Researcher: The site on PilZ from Pontibacillus marinus mixes acidic side chains, arginines, exposed backbone and a small hydrophobic patch. How does a nanobody satisfy them all?

The target is MFSNRTEGFRYQFGNPLPCHFQIKKVDGELIDSSEGPASIQDISPSGMRFNSELFIPETEQKDIQLSIRFTLNEYEYKFFGSIVWKKEYEHTCDYGIQLDIGQEEEEELIEQLKVYSKRLLKENNK

The starting nanobody is QVQLVESGGGLVQVGGSLRLSCVVSGSVSRLNRVGWYRQAPGKRREMVADITRSDTISYAGSVKGRFTISRDNAKKTSYLQMNNVKPEDTGVYYCRLAYYDEYWGQGTQVTVSS

A model of the two together, with the target as the first chain:
Amino acid sequence: MFSNRTEGFRYQFGNPLPCHFQIKKVDGELIDSSEGPASIQDISPSGMRFNSELFIPETEQKDIQLSIRFTLNEYEYKFFGSIVWKKEYEHTCDYGIQLDIGQEEEEELIEQLKVYSKRLLKENNK
Amino acid sequence: QVQLVESGGGLVQVGGSLRLSCVVSGSVSRLNRVGWYRQAPGKRREMVADITRSDTISYAGSVKGRFTISRDNAKKTSYLQMNNVKPEDTGVYYCRLAYYDEYWGQGTQVTVSS
Repeated sequence: MFSNRTEGFRYQFGNPLPCHFQIKKVDGELIDSSEGPASIQDISPSGMRFNSELFIPETEQKDIQLSIRFTLNEYEYKFFGSIVWKKEYEHTCDYGIQLDIGQEEEEELIEQLKVYSKRLLKENNK
Repeated sequence: QVQLVESGGGLVQVGGSLRLSCVVSGSVSRLNRVGWYRQAPGKRREMVADITRSDTISYAGSVKGRFTISRDNAKKTSYLQMNNVKPEDTGVYYCRLAYYDEYWGQGTQVTVSS
């Protein structure tokens, strides 16, 4: 299929998925911060949007690399990525994360999101 | 707005070489994960090569040792060096950018003739 500039697979969680993030590097310098709580709003193989009460400063001026740890279908995942945008609300922020996952992780993520979606449909129909 | 434009395709003889280029324009600060895919007539689009932000590279088994993917962030350009081409390499080659969203180019035709 001939792609357009924004088309692709993206799954939006009806109930945001809990996660924890850690700032690993800022402008290439190792930081290894403590973990902070967040919730995943949507995800695709190329990007994730998560919401957190924690404020990360200077996201437009610096290259901020994170790890994001979460559980999907009872399996634990830890992805790396970098912040590409931030949207501030009164008490929280949304962060757009470009994910740094390879082909095998991409294929597994897509398959697991399909499994997750089907399980939710069965639960909602009962 | 992000656009990807492939170039460098064309007719090449078996055993020859081509270098494909993909120039990225628009609001993209750096190329993170980039890839090259191809589609032969009547077949599904398949991954040829992929390089992550951390420089982990994957190749399709059919092109290992013959093709090389690379990236130049200063020029916002991805490259696919195709060496020792075979008839089965014929197809439309698409570049892919994974930058929070997924972006694709329009494709460039590569035709391998004997």

Modeller: All structures and effects here are computed, resting on a model's judgement of the interface rather than on measurement. Numbering runs sequentially along each chain, not by an antibody scheme.

Researcher: Take the nanobody's threonine 52 to valine, arginine 53 to methionine and glutamate 102 to aspartate.

Modeller: In CDR2, Thr52 grazes the target, while Arg53 pairs with target Asp63 and hydrogen-bonds to target Ser82 and Asp100. Glu102, in CDR3, lies near target Glu106, a like charge. The mutant comes out behind in the prediction. It has no reliable pose, so the cause is unclear.

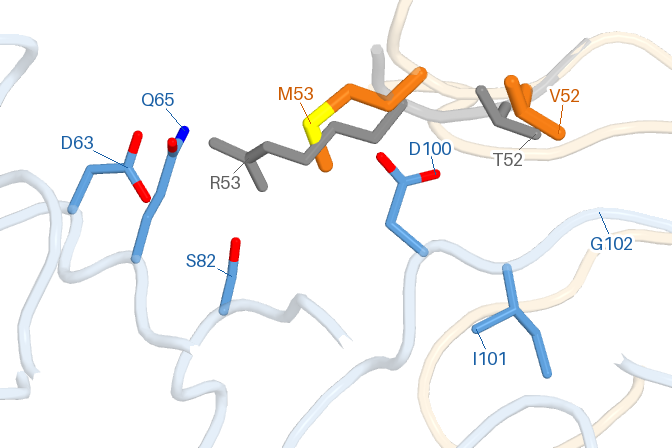
Arginine 53 to methionine and threonine 52 to valine near target Asp63 and Asp100, with old side chains gray, new ones orange and target residues blue. In every panel, a dashed line is a polar contact in that particular model; a bond that most other predictions lack is treated as absent in the text.

Researcher: What about arginine 30 to glycine, tyrosine 100 to alanine and glutamate 102 to leucine?

Modeller: Arg30, in CDR1, pairs with target Asp63. Tyr100, in CDR3, bonds through its backbone to target Arg10, Ser46 and Gly47, and packs against target Val84 and Trp85. This one comes out far behind, with no settled pose. Losing the ring may leave a hollow.

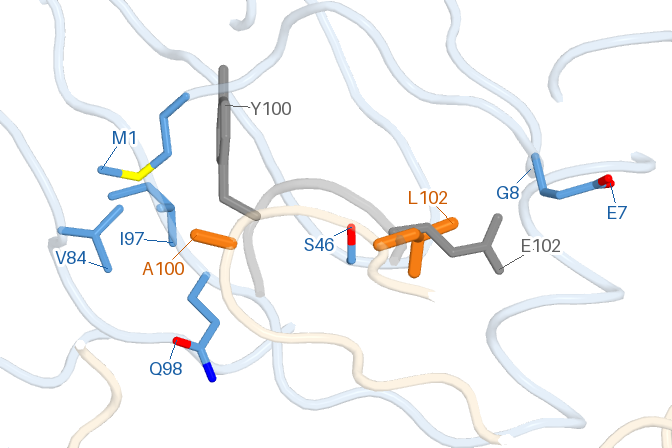
Tyrosine 100 to alanine and glutamate 102 to leucine near target Ser46 and Val84.

Researcher: Arginine 96 to histidine, tyrosine 100 to leucine and tyrosine 103 to methionine?

Modeller: Flanking Tyr100 in CDR3, Arg96 forms a salt bridge with target Glu106 and Tyr103 rests against target Arg5. The prediction puts the mutant far behind. Its placement is uncertain, but mostly neutral histidine would be a poor substitute in that bridge.

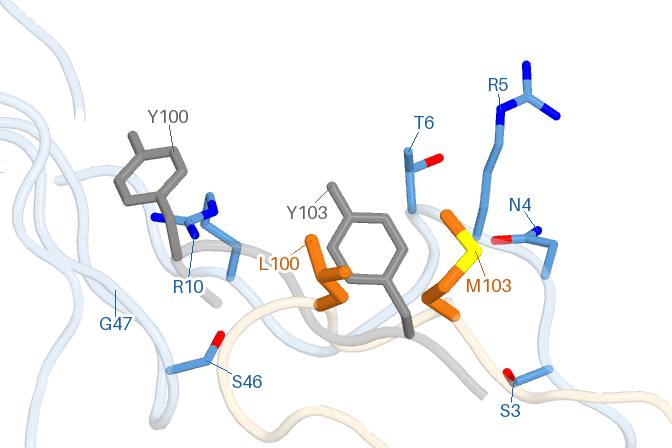
Tyrosine 100 to leucine and tyrosine 103 to methionine, overlaid on the earlier pose, near target Arg5 and Ser46.

Researcher: Arginine 30 to lysine, threonine 52 to arginine and serine 54 to lysine?

Modeller: Arg30 has its salt bridge, Thr52 little contact, and Ser54 hydrogen-bonds to target Asp100. The mutant falls far behind, without a dependable pose. Two long side chains might crowd CDR2.

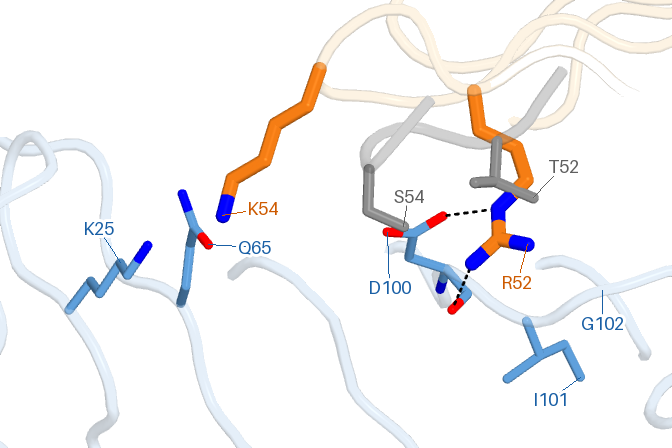
Threonine 52 to arginine and serine 54 to lysine near target Asp100.

Researcher: Arginine 53 to lysine, alanine 98 to histidine and tyrosine 100 to asparagine?

Modeller: Arg53 reaches target Asp63, Ala98 touches target Ser46, and Tyr100 covers the hydrophobic patch. This comes out about level, so the starting design stays. Asn100 keeps most of the backbone bonds and adds side-chain bonds to the backbone of target Met48 and Ile97, while His98 bonds to target Ser46. These may offset the lost ring, Arg53 salt bridge and Ser54 bonds.

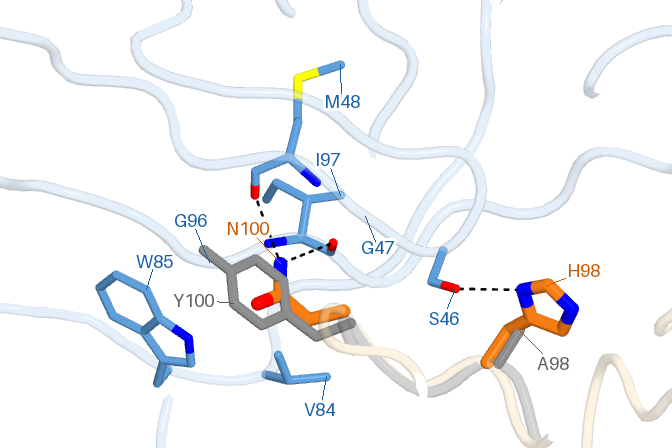
Tyrosine 100 to asparagine and alanine 98 to histidine near target Ser46, Met48 and Ile97.

Researcher: Threonine 52 to isoleucine with tyrosine 100 to aspartate?

Modeller: Thr52 is peripheral to the contacts and Tyr100 central. The pair lands far behind, with no trustworthy pose. Unlike asparagine, aspartate cannot donate side-chain hydrogen bonds and is costly to bury, though Ile52 may contribute.

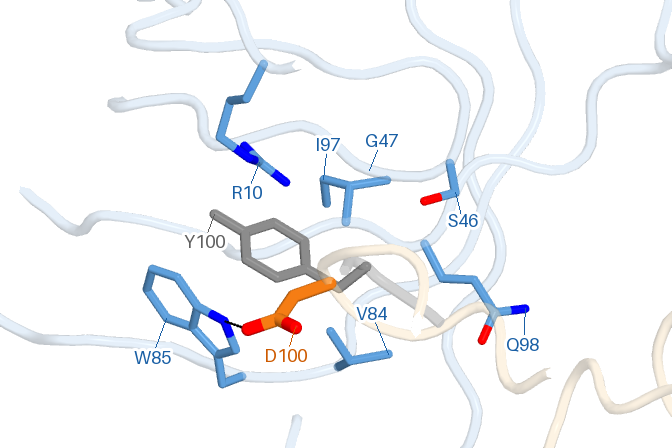
Tyrosine 100 to aspartate near target Val84 and Trp85.

Researcher: Arginine 96 to tyrosine, alanine 98 to leucine and tyrosine 103 to isoleucine?

Modeller: The originals meet target Glu106, Ser46 and Arg5, respectively. The mutant comes out far behind and cannot be placed with confidence. Removing the charge at 96 is again a suspect.

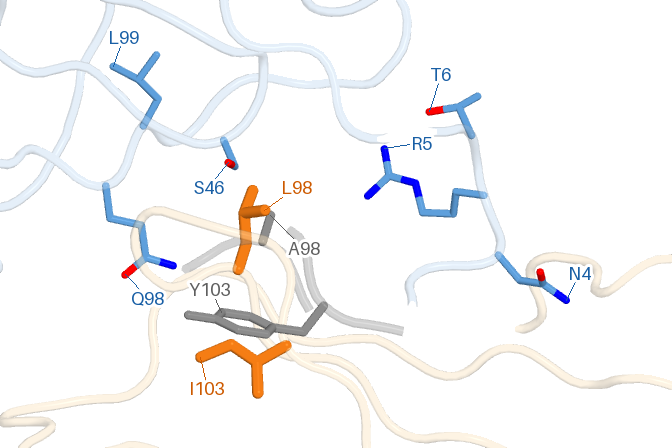
Alanine 98 to leucine and tyrosine 103 to isoleucine near target Ser46 and Arg5.

Researcher: Asparagine 32 to tyrosine, threonine 52 to alanine and aspartate 101 to threonine?

Modeller: Asn32, in CDR1, hydrogen-bonds to target Gln98, Thr52 only brushes the surface, and Asp101 pairs with target Arg10. The prediction leaves this far behind. No pose is firm enough to show which loss matters.

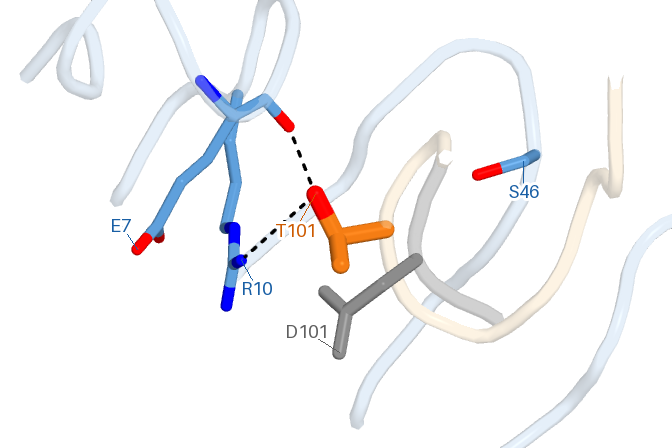
Aspartate 101 to threonine near target Arg10.

Researcher: Arginine 53 to leucine with aspartate 101 to isoleucine?

Modeller: Both form salt bridges, with target Asp63 and Arg10 respectively. This also comes out far behind, its pose unresolved. Isoleucine may suit the charged surroundings of 101 poorly.

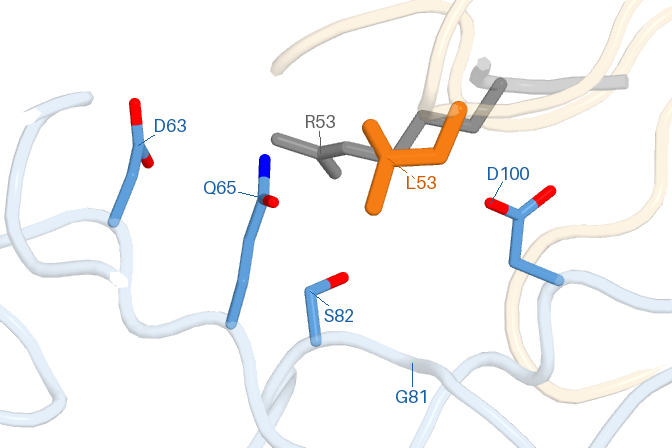
Arginine 53 to leucine near target Asp63 and Asp100.

Researcher: Threonine 56 to arginine?

Modeller: Thr56, in CDR2, has no steady contact. The mutant comes out ahead in the prediction and becomes the best design so far. Arg56 forms a salt bridge with target Glu105 and bonds to the backbone of target Asp100. Its length and charge probably let it reach partners that threonine cannot.

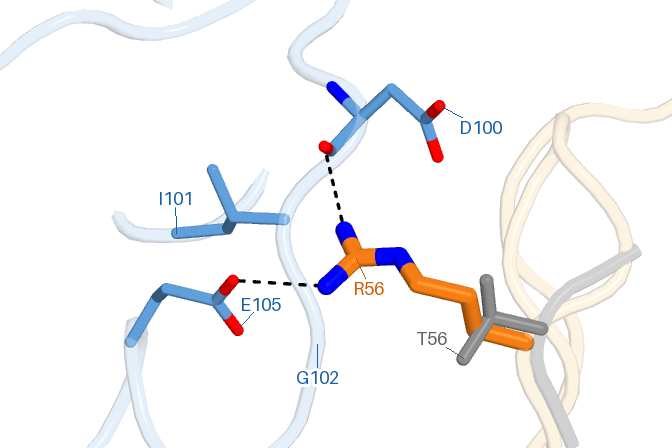
Threonine 56 to arginine near target Asp100 and Glu105.

Researcher: Keeping Arg56, what about arginine 33 to lysine, alanine 98 to isoleucine and tyrosine 99 to alanine?

Modeller: Arg33, in CDR1, pairs with target Glu106 and bonds to target Gln103 and the Ile101 backbone. Ala98 sits by target Ser46, and Tyr99 lies against target Val84 and Gln98. The mutant drops far behind, lacking a credible pose. Lysine keeps the charge but may not sustain arginine's spread of hydrogen bonds.

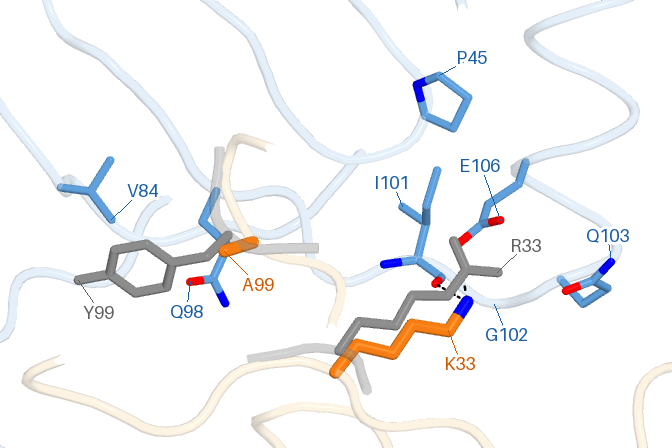
Arginine 33 to lysine and tyrosine 99 to alanine near target Glu106 and Val84.

Researcher: Arginine 53 to methionine with glutamate 102 to threonine?

Modeller: Arg53 still engages target Asp63, Ser82 and Asp100, while Glu102 skims target Glu7 and its neighbours. The pair comes out ahead, and both replacements carry forward. Met53 keeps the packing and backbone bond with target Asp100, so the salt bridge looks dispensable. Thr102 makes little contact, but removing a charge near target acids may help. Neither earns the credit alone.

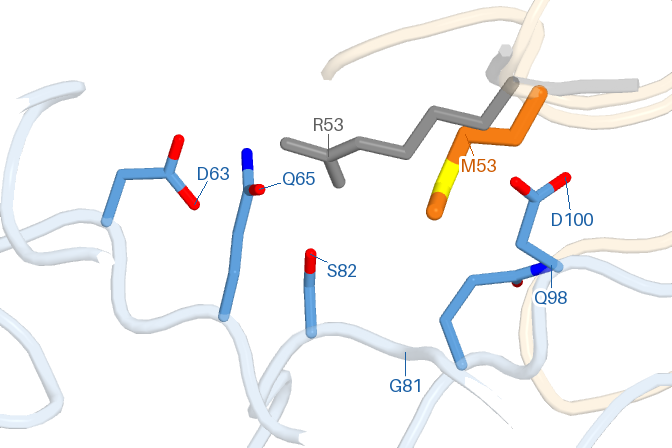
Arginine 53 to methionine near target Asp63 and Asp100.

Researcher: Aspartate 101 to histidine?

Modeller: Asp101 now pairs with target Arg5 and Arg10. The prediction is essentially unchanged, and the replacement is not kept. His101 packs against and hydrogen-bonds to target Arg5, and Thr102 gains a backbone bond with target Thr6, apparently balancing the lost salt bridges.

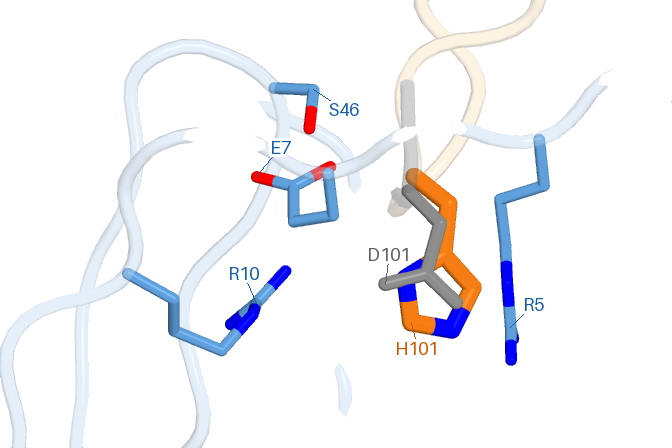
Aspartate 101 to histidine near target Arg5 and Arg10.

Researcher: Arginine 33 to tyrosine with serine 54 to tyrosine?

Modeller: Arg33 holds its network around target Glu106, and Ser54 bonds to target Asp100. This comes out far behind the best design so far, with no convincing pose. Lost charge pairing and added bulk could both matter.

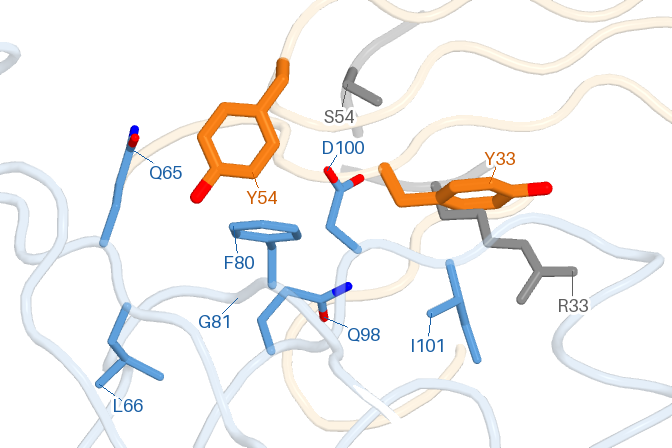
Arginine 33 to tyrosine and serine 54 to tyrosine near target Asp100 and Ile101.

Researcher: Arginine 30 to lysine, alanine 98 to leucine and aspartate 101 to histidine?

Modeller: Arg30 by now has no steady partner, Ala98 bonds through its backbone to target Gln98, and Asp101 pairs with the two target arginines. The prediction puts this mutant ahead, and all three are kept. Leu98 retains the backbone bond and packs against target Pro45 and Ser46, His101 bonds to target Arg5 and Glu7, and Lys30 stays free. Since His101 alone is level, leucine's packing is a plausible source of the gain. Leu98 and Lys30 each appear in an earlier mutant that falls behind, so context matters.

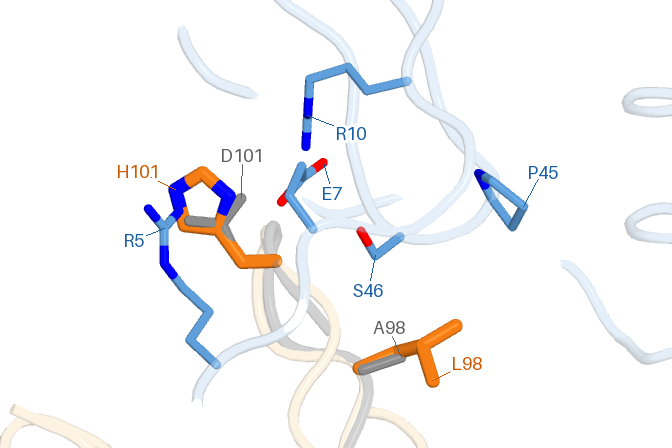
Aspartate 101 to histidine and alanine 98 to leucine near target Arg5, Glu7 and Pro45.

Researcher: Serine 54 to tyrosine with tyrosine 103 to phenylalanine?

Modeller: Ser54 bonds to target Asp100, and Tyr103 leans on target Arg5. The mutant comes out far behind. Tyr54 bonds to target Gln65 instead, merely packing against target Asp100, and Phe103 hardly reaches target Arg5. Either shift could be responsible.

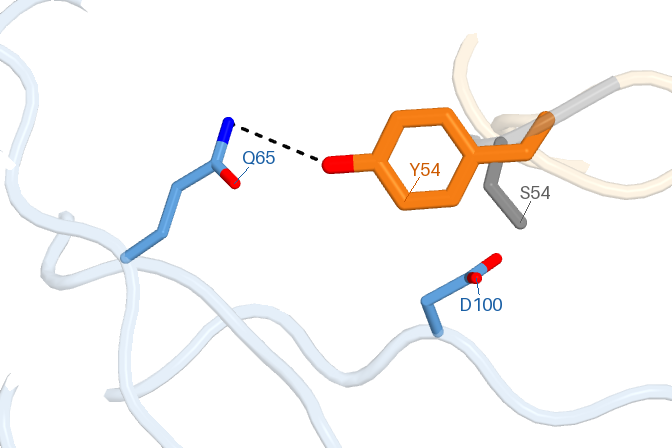
Serine 54 to tyrosine near target Gln65 and Asp100.

Researcher: Leucine 98 to isoleucine?

Modeller: Leu98 contacts target Pro45, Ser46 and Gln98. Isoleucine comes out behind in the prediction. It keeps only the target Ser46 contact, and Asn32 and Arg33 each lose a hydrogen bond. Branching next to the backbone probably fits less well here.

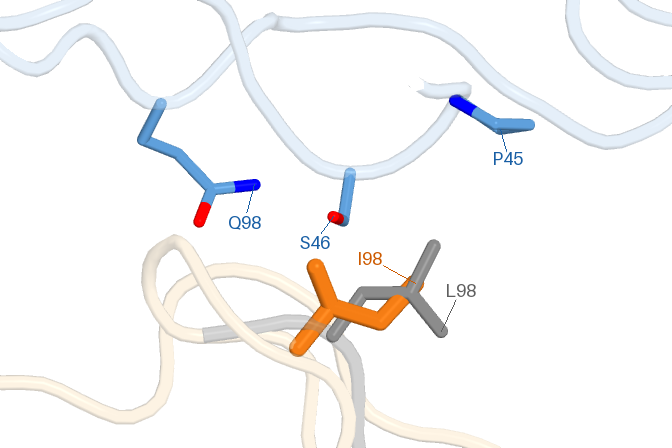
Leucine 98 to isoleucine near target Pro45, Ser46 and Gln98.

Researcher: Which design is best overall?

Modeller: The one with Lys30, Met53, Arg56, Leu98, His101 and Thr102. It comes out far ahead of the start in the prediction, with a moderately confident interface.

Its sequence is QVQLVESGGGLVQVGGSLRLSCVVSGSVSKLNRVGWYRQAPGKRREMVADITMSDRISYAGSVKGRFTISRDNAKKTSYLQMNNVKPEDTGVYYCRLLYYHTYWGQGTQVTVSS

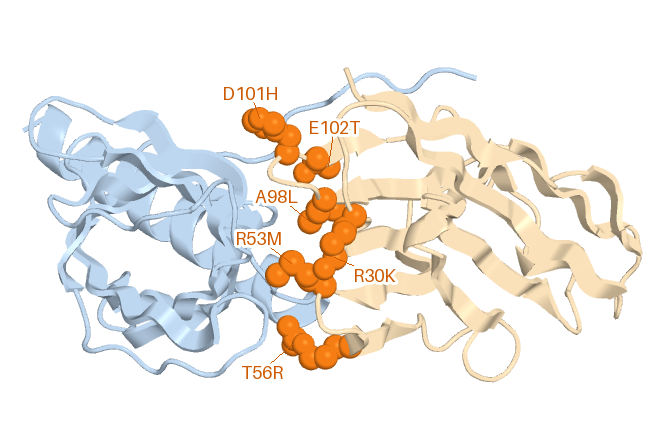
The final complex, with the target pale blue, the nanobody pale orange and the changed side chains as orange spheres.

Researcher: What does this target want from a binder?

Modeller: The predictions favor arginines at 33, 56 and 96 facing target Glu105 and Glu106, with the clearest evidence at 56. They favor leucine over isoleucine at 98, against target Pro45, and a CDR3 backbone that bonds to the target around position 100. Tyrosine suits that position, and asparagine is tolerated in one combination. Around target Gln98 and Asp100 they favor Asn32, Met53 and a small, polar Ser54. Beside target Arg5 they favor histidine or aspartate at 101 and tyrosine at 103. They discourage bulk at 54, an acid at 100, removing the arginines at 33 or 96, and replacing Thr52, though each of these warnings comes from mutants with several replacements.